# Reshaping a minibinder against an NAD(P)-binding domain-containing protein

The surface this binder covers joins a largely hydrophobic helical patch to a short strand and neighbouring loops, with arginines scattered around them. It belongs to an NAD(P)-binding domain-containing protein from Micrococcales, and the binder is a three-helix miniprotein of 73 residues.

Target sequence: MRVVIVGASGRSGGAAVAHALAAGHEVVSVVRRPESAPEGTIVATADARDVAGLTAALRGADAVISTIGHVRADGDVVLLQEGMTALLAAMDAAGVARVIAVSASGAYVAQDDPLSRFVAKPILERVLKANNTDTRAMDAALAASAAEWTSLRPSRLIPGTGGADYRVSVDRTVRWHYSTRFDTVGRAAVQALSRPEWIRHAVYITE

Starting binder: DDDDDDDDDEELKELQELTKKAEPKLIELAEAVKKLDYDEKEKAYKKTIKESKDHPKLQKIYKTLFDIMLQLF

Computed backbone of the complex, before any changes:
């Protein structure tokens, strides 16, 4: 397949590039600076909100993986919503239907984790409200679209490679005592390309 | 979550009371951590967990807080 990866220079994006290349896909890396593009990819220079640049990158593509996230919580807290709005417009203009978007399980209440519900959430709703609102708004934009989307929702992110298995919960949160490698996020995003049962679902993952 | 066990309910109540009592410090920590990039957040997590090893209930609260904060990437 030809796969476009938005956020290709990030930790999860770089892992998605590596796994897509290893699976024999042709990869287009969307980056702000061409020198930051992973090796072995076709380079597309575009900002996350640049509809025209994203449309050009998507021409002839079979799918897109978006790994854009908040680098700092006090930064651009409309990035995910505006970036996904632009990406969905570009997908429509280029005729691309399939999108895997990396979201976060922490923006949603863990139904089987009382520490999340009663202990941490009140504090984080004061501190991270804008970031979590942006994440949920991105997912709302996916849900309102006609796209064949998957919202991939990892638990706490850690460095490292390896590990073959990860747990999956479709449309239900998992307990957050677990963690997810950035490598595993990239692997799961690429594996979602061959998972039609994940189309128009939230897919919570953890190791 | 096992809601048939009274000891689990009592522990949760104690953790909620401790969270309320420590709330100004927890908010201050969370505000400081939210300004950090991933590598800085991970260092802050490890330091916080190490420094709270003698207070297991507070350590649980910190772990829960950081588990959410380390998903923003």
């Amino acid at each position: 397949m030809r796969v476009v990866i938005v956020g290709a220079s990030g930790r999860s994006g770089g892992a998605a590039v590596a796994h897509a290349l290893a699976a024999g896909h042709e990869v287009v890396s969307v980056v702000r600076r061409p020198e930051s593009a992973p090796e072995g990819t076709i380079v597309a220079t575009a900002d996350a909100r640049d509809v025209a640049g994203l449309t050009a990158a998507l021409r002839g593509a079979d799918a897109v993986i978006s790994t854009i996230g908040h680098v700092r919580a006090d930064g651009d807290v409309v990035l995910l919503q505006e970036g996904m709005t632009a990406l969905l417009a570009a997908m429509d203009a280029a005729g691309v239907a399939r999108v895997i978007a990396v979201s976060a399980s922490g923006a949603y209440v863990a139904q089987d984790d009382p520490l999340s519900r009663f202990v941490a959430k009140p504090i984080l709703e004061r501190v991270l409200k804008a970031n979590n609102t942006d994440t949920r708004a991105m997912d709302a934009a996916l849900a309102a679209s006609a796209a064949e989307w998957t919202s991939l929702r990892p638990s706490r992110l850690i460095p490292g490679t390896g590990g073959a298995d990860y747990r999956v919960s479709v449309d239900r949160t998992v307990r957050w005592h677990y963690s997810t490698r950035f490598d595993t996020v990239g692997r799961a995003a690429v594996q979602a390309l061959s998972r039609p049962e994940w189309i128009r679902h939230a897919v919570y993952i953890t190791e | 979550d096992d809601d048939d066990d009274d000891d689990d309910d009592e522990e949760l109540k104690e953790l909620q009371e401790l969270t309320k009592k420590a709330e100004p410090k927890l908010i201050e920590l969370a505000e400081a951590v939210k300004k950090l990039d991933y590598d800085e957040k991970e260092k802050a997590y490890k330091k916080t967990i190490k420094e709270s090893k003698d207070h297991p209930k507070l350590q649980k609260i910190y772990k829960t807080l950081f588990d959410i904060m380390l998903q923003l990437f």

Every structure and outcome here is computed, and none is measured. Each round alters the current lead, initially the starting binder, and its changes carry forward only where stated.

## Round 1: leucine 65 to tyrosine, leucine 72 to alanine

In the binder's third helix, Leu65 rests on the target's Ile123 and Leu124, and Leu72 on the target's Leu128. The binder bearing both changes is predicted to engage the target far less tightly than the current lead does. No reliable bound arrangement emerges. Crowding by tyrosine, a gap left by alanine, or both could be responsible.

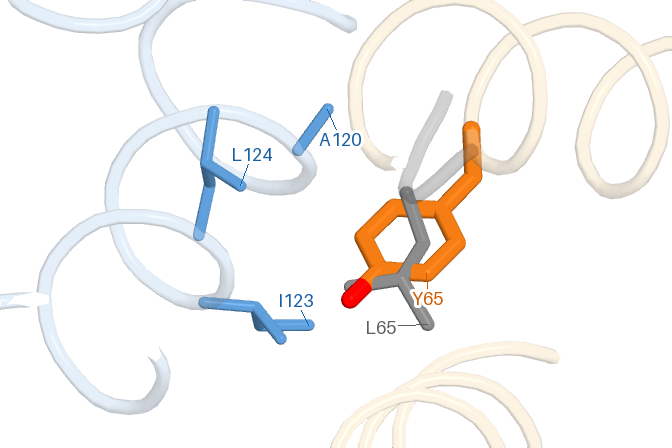
Leucine 65 to tyrosine, with the old side chain gray, the new one orange and the target's Ala120, Ile123 and Leu124 blue. In every panel, a dashed line is a polar contact in that particular model; the description keeps to bonds found in a majority of the models.

## Round 2: aspartate 6 to glutamate, threonine 64 to serine

The binder's Asp6, in the opening loop, has no lasting target contact, while its third-helix Thr64 touches the target's Leu115 and Ala120. In the prediction, the pair helps binding, and both changes are kept. Binder Glu6 stays free, Ser64 retains only the target's Leu115, and binder Ile68 now reaches the target's Lys121. The helix may settle differently, but neither change can be credited alone.

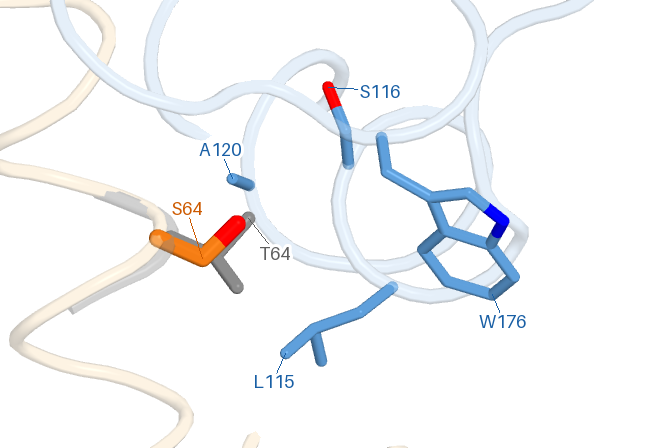
Threonine 64 to serine, with the target's Leu115, Ser116 and Ala120.

## Round 3: phenylalanine 73 to leucine

The binder's terminal Phe73 lies against the target's Leu157 and Phe182 and shares a backbone hydrogen bond with its His70. With leucine in place, the binder roughly matches the current lead in predicted binding. Leucine touches the target's Gly69 and Leu157 and bonds to the backbone of its His70 and Val71, suggesting that the ring is dispensable.

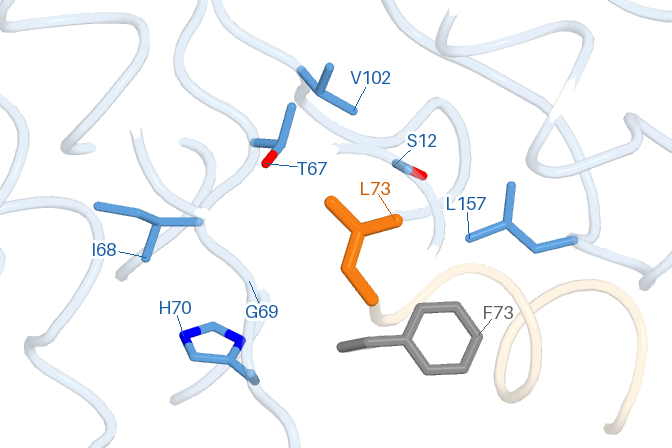
Phenylalanine 73 to leucine, with the target's Gly69, His70 and Leu157.

## Round 4: isoleucine 27 to valine, tyrosine 38 to methionine

The binder's first-helix Ile27 grazes the target's Ile123, Arg126 and Val127. Its second-helix Tyr38 nestles among the target's Arg11, Leu157, Pro159 and Phe182, hydrogen-bonding to the Leu157 backbone. Given both changes, expected binding is greatly diminished. Valine grazes the same residues, while methionine keeps only Arg11 and Phe182, making tyrosine's removal the likelier cause.

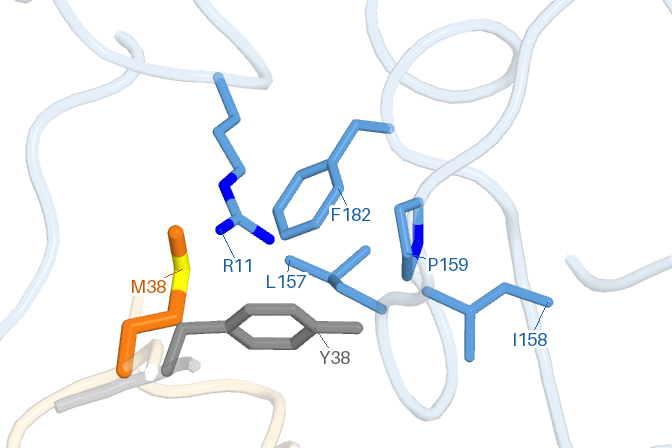
Tyrosine 38 to methionine, with the target's Arg11, Leu157, Pro159 and Phe182.

## Round 5: aspartate 5 to leucine

Asp5, in the binder's opening loop, has no regular partner on the target. Between the current lead and the leucine variant, neither is clearly the better predicted binder. Leucine finds no partner either, which probably explains the indifference.

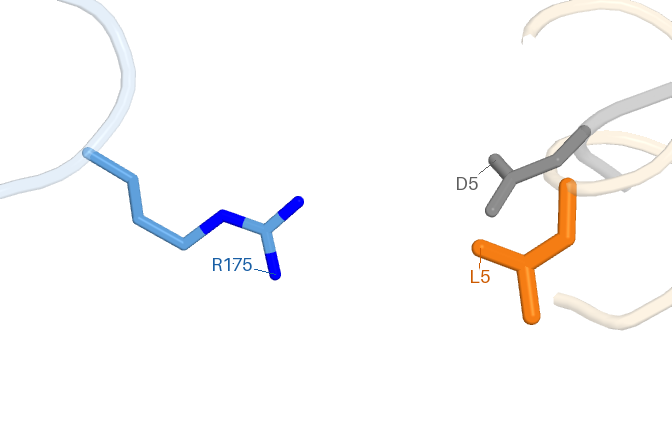
Aspartate 5 to leucine, with the target's Arg175.

## Round 6: aspartate 1 to tryptophan, tyrosine 38 to glutamate

The binder's Asp1 lies free at the chain's start, while its Tyr38 fills the site between the target's Arg11 and Leu157. The binder bearing both changes is computed to engage the target much less tightly than the current lead. Tryptophan stays unengaged. Glutamate forms a salt bridge with Arg11 but loses tyrosine's other contacts, so charge pairing seems a poor substitute for the ring.

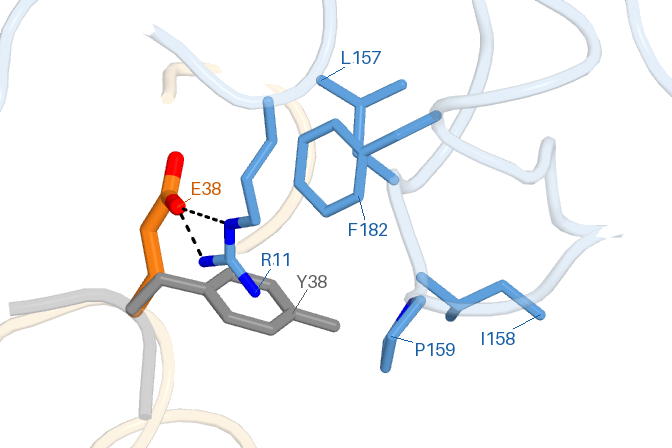
Tyrosine 38 to glutamate, with the target's Arg11, Leu157 and Phe182.

## Round 7: isoleucine 68 to alanine, leucine 70 to methionine

The binder's third-helix Ile68 contacts the target's Gly106, Ala120, Lys121 and Leu124. Binder Leu70 leans on the target's Arg156 and pairs backbones with its Leu157. Evaluated together, the changes hurt predicted binding. Alanine merely brushes Leu124, and methionine keeps Arg156 without the backbone bond. Either loss could matter.

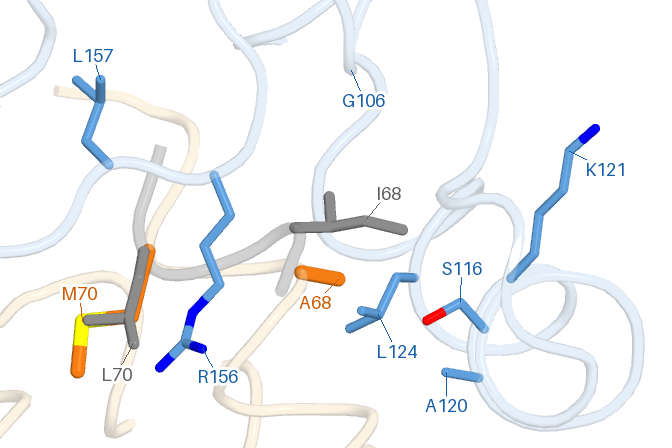
Isoleucine 68 to alanine and leucine 70 to methionine, with the target's Leu124, Arg156 and Leu157.

## Round 8: lysine 34 to glutamate, tyrosine 45 to glutamine

The binder's first-helix Lys34 lies along the target's Ala73, Asp74 and Leu128, bonding to the target backbone at Ala73 and Val127. Its second-helix Tyr45 skims the target's Arg156. With both replaced, this binder is predicted to grip worse. Glutamine hydrogen-bonds to Arg156, but glutamate keeps only Leu128, perhaps because an acid cannot donate lysine's side-chain hydrogen bond and sits poorly near Asp74.

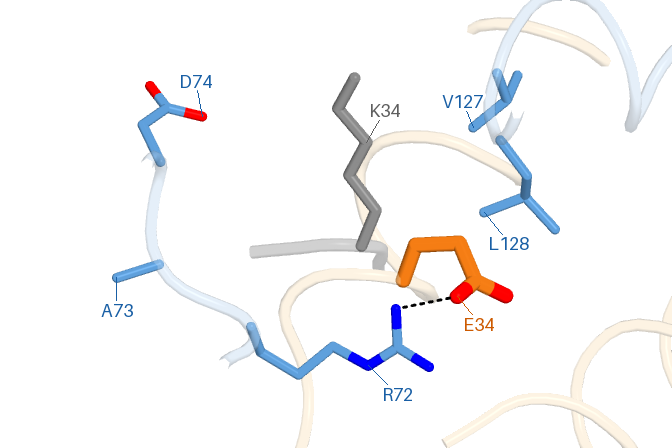
Lysine 34 to glutamate, with the target's Ala73, Asp74, Val127 and Leu128.

## Round 9: lysine 35 to isoleucine, leucine 65 to asparagine

The binder's first-helix Lys35 bonds through its backbone to the target's Arg72, and binder Leu65 covers the target's Ala120, Ile123 and Leu124. Of the two designs, the better predicted binder is the current lead, by far. The binder shifts, and isoleucine hardly reaches Arg72. Asparagine hydrogen-bonds to the target's Gln111 and Ser116 but leaves Ile123, plausibly a poor exchange on a hydrophobic patch.

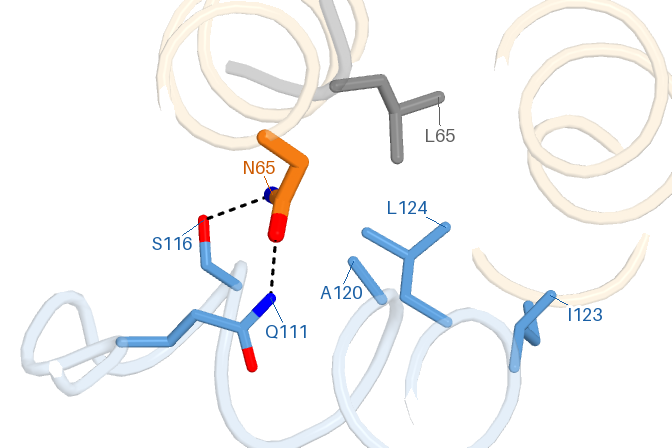
Leucine 65 to asparagine, with the target's Gln111, Ser116, Ile123 and Leu124.

## Round 10: glutamate 40 to leucine, aspartate 67 to histidine

The binder's Glu40 and Asp67, in its second and third helices, form salt bridges with the target's Arg72 and Arg156, respectively. The binder bearing both changes is expected to engage the target far less tightly than the current lead. It cannot be placed with confidence, so its contacts are unknown. Removing acids that face arginines is a plausible cause.

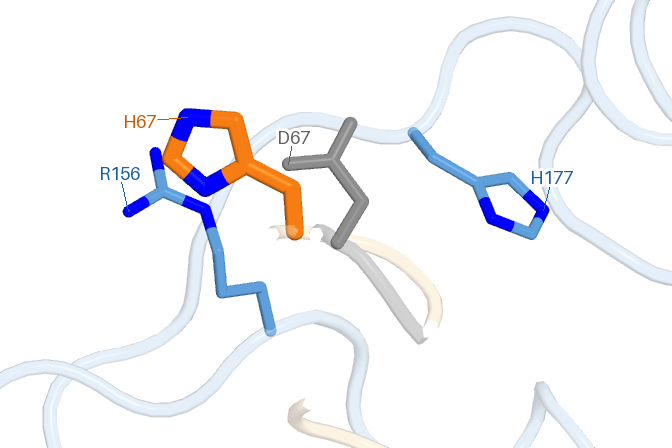
Aspartate 67 to histidine, overlaid on the earlier design's pose, with the target's Arg156 and His177.

## Round 11: leucine 65 to methionine, glutamine 71 to lysine

The binder's Leu65 sits on the hydrophobic patch, and Gln71, further along the same helix, hydrogen-bonds to the target's Ser105 and Gly106 and touches its Ser155. Together, the changes hurt computed binding. Methionine retains only the target's Ala120, while lysine puts positive charge beside the target's Arg156. Thinner packing and repulsion may both contribute.

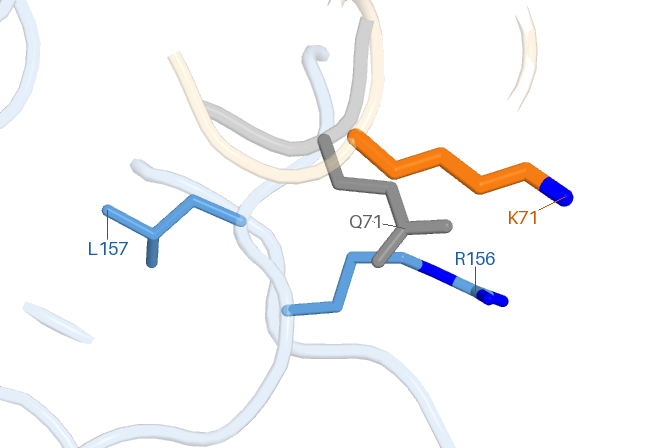
Glutamine 71 to lysine, with the old binder overlaid on the new pose beside the target's Arg156 and Leu157.

## Round 12: tyrosine 38 to arginine

The binder's Tyr38 touches the target's Arg11, Leu157, Pro159 and Phe182. With arginine in place, the binder underperforms the current lead in the prediction. Arginine preserves the hydrogen bond to Leu157 but loses Pro159 and brings like charge near Arg11. This isolated change suggests that the site favors a neutral ring as well as the bond.

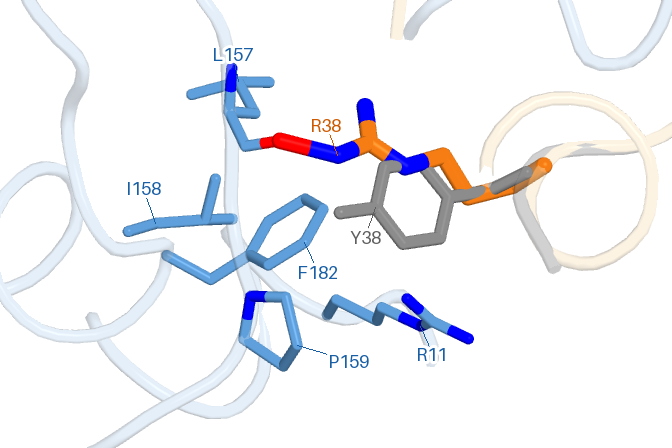
Tyrosine 38 to arginine, with the target's Arg11, Leu157, Pro159 and Phe182.

## Round 13: leucine 70 to aspartate

The binder's Leu70 rests on the target's Arg156 and shares a backbone hydrogen bond with its Leu157. Given aspartate, the model expects diminished binding. A salt bridge to Arg156 appears, but the backbone bond vanishes, as it does with methionine. Leucine may hold the chain against the target's strand in a way that charge cannot replace.

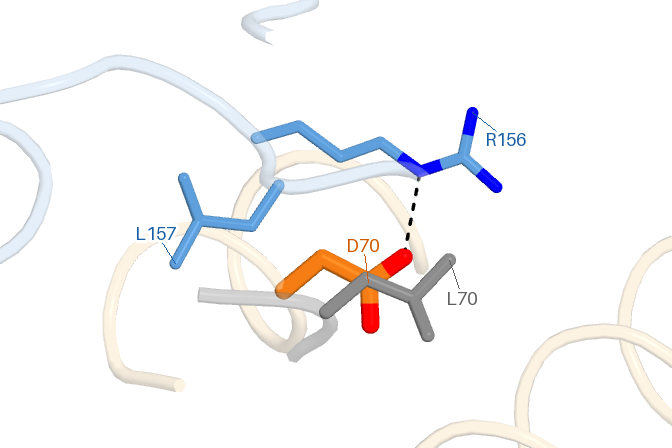
Leucine 70 to aspartate, with the target's Arg156 and Leu157.

## Round 14: lysine 41 to proline, phenylalanine 73 to tryptophan

The binder's second-helix Lys41 makes no persistent target contact, while its Phe73 meets the target's His70, Leu157 and Phe182. With both changes, this binder's modelled grip is much worse. The pose moves, tryptophan lands on the target's Leu128 and Arg156, and contacts early in the binder's first helix disappear. Proline may distort its helix, or tryptophan may be too bulky.

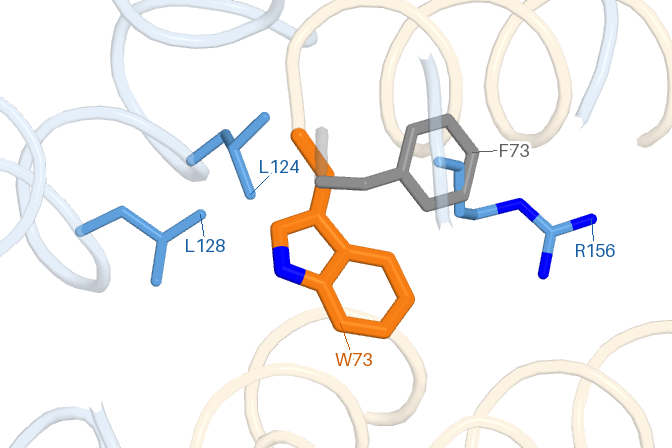
Phenylalanine 73 to tryptophan, with the old binder overlaid on the new pose beside the target's Leu124, Leu128 and Arg156.

## Round 15: aspartate 5 to leucine, alanine 30 to leucine

The binder's Asp5 is unengaged, and its first-helix Ala30 touches the target's Val127. Of the current lead and this variant, the better predicted binder is the variant, so both changes are kept. Binder Leu5 stays free and Leu30 rests on Val127, while binder Ile27 and Met69 gain packing on the target's Val127 and Leu128, respectively. Since the loop change alone makes little difference, the gain probably comes from fuller hydrophobic packing around position 30.

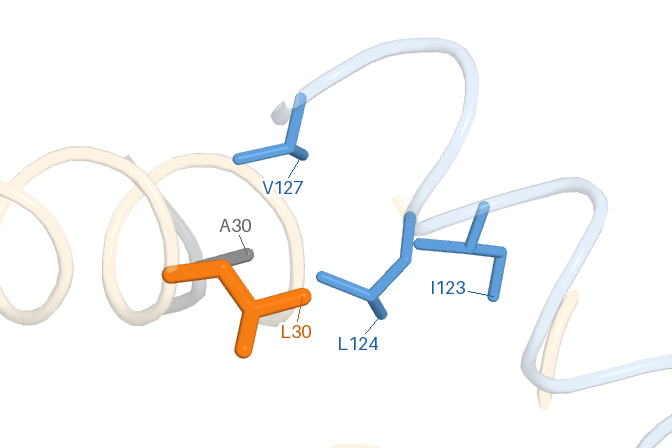
Alanine 30 to leucine, with the target's Ile123, Leu124 and Val127.

## Round 16: glutamate 23 to asparagine, tyrosine 38 to glutamine

The binder's first-helix Glu23 forms a salt bridge with the target's Arg126, and its Tyr38 occupies the site beside the target's Leu157. The binder bearing both changes is predicted to engage the target far less tightly than the current lead. No dependable pose results. The loss of charge, ring or both may be responsible.

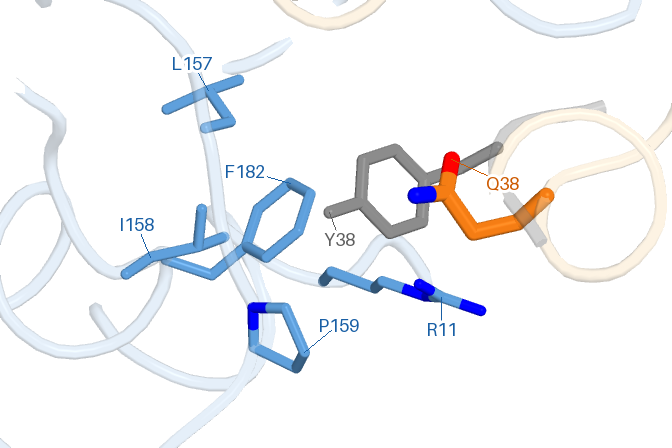
Tyrosine 38 to glutamine, overlaid on the earlier design's pose, with the target's Arg11, Leu157 and Phe182.

## Round 17: glutamine 71 to glutamate

The binder's Gln71 hydrogen-bonds to the target's Ser105 and Gly106 and lies against its Ser155. The change helps predicted binding and is kept. Glutamate gives up Ser105, retains the Gly106 bond, hydrogen-bonds to the target's His177 and contacts its Arg156, which also gains a salt bridge from binder Glu42. Negative charge in a side chain of similar shape likely suits this basic neighbourhood.

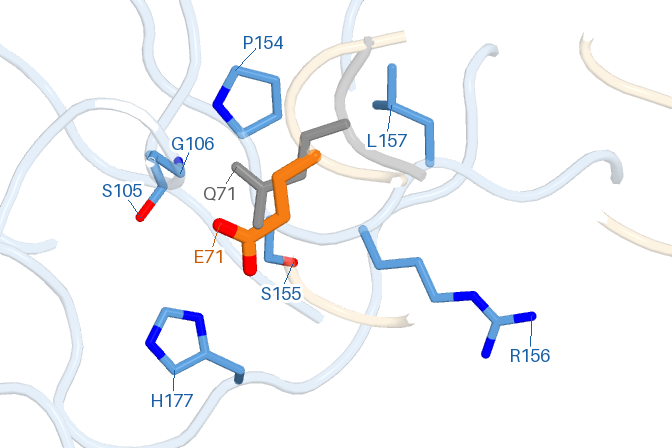
Glutamine 71 to glutamate, with the target's Gly106, Ser155, Arg156 and His177.

## Round 18: aspartate 37 to arginine

Asp37, in the loop after the binder's first helix, lightly touches the target's Arg72. With arginine in place, the binder is computed to underperform the current lead. The longer side chain reaches the target's Val71 and Arg72, but repulsion between the arginines probably outweighs the added contact.

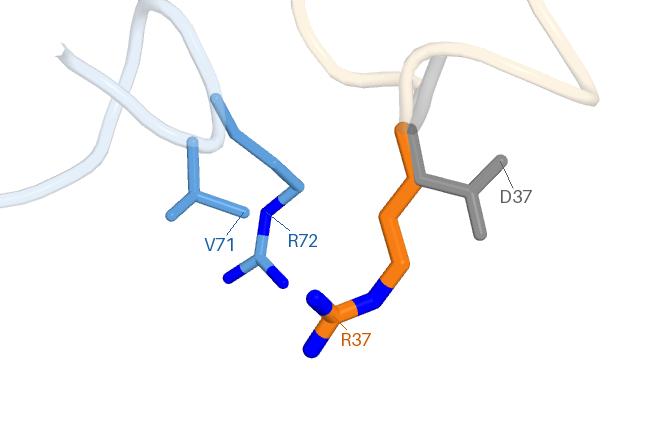
Aspartate 37 to arginine, with the target's Val71 and Arg72.

## The resulting design and the target's preferences

The best design comes from round 17 and is predicted to bind far better than the start. It carries aspartate 5 to leucine, aspartate 6 to glutamate, alanine 30 to leucine, threonine 64 to serine and glutamine 71 to glutamate.

Final binder: DDDDLEDDDEELKELQELTKKAEPKLIELLEAVKKLDYDEKEKAYKKTIKESKDHPKLQKIYKSLFDIMLELF

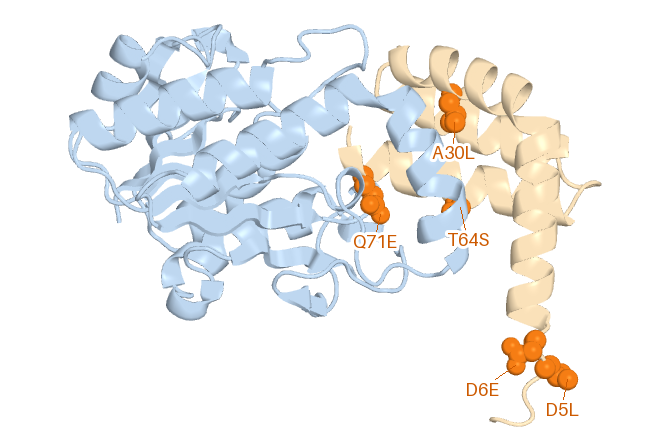
The final complex, with the target pale blue, the binder pale orange and side chains that differ from the start as orange spheres.

The predictions favor aliphatic side chains at binder positions 30, 65, 68 and 72, covering the target's helical patch from Ala120 to Leu128. Along the target's strand, they favor the binder's Tyr38 and Leu70, both hydrogen-bonded to the target's Leu157, and glutamate at binder position 71. Lysine at binder position 34 and acids at 23, 40 and 67 also appear worth keeping, although these, like positions 65, 68 and 72, are tested only in paired changes. Binder positions 5 and 73 tolerate leucine.

The predictions disfavor positive charge beside the target's arginines, small or polar replacements on the hydrophobic patch, and new salt bridges that come at the cost of close packing or a hydrogen bond to the target's backbone.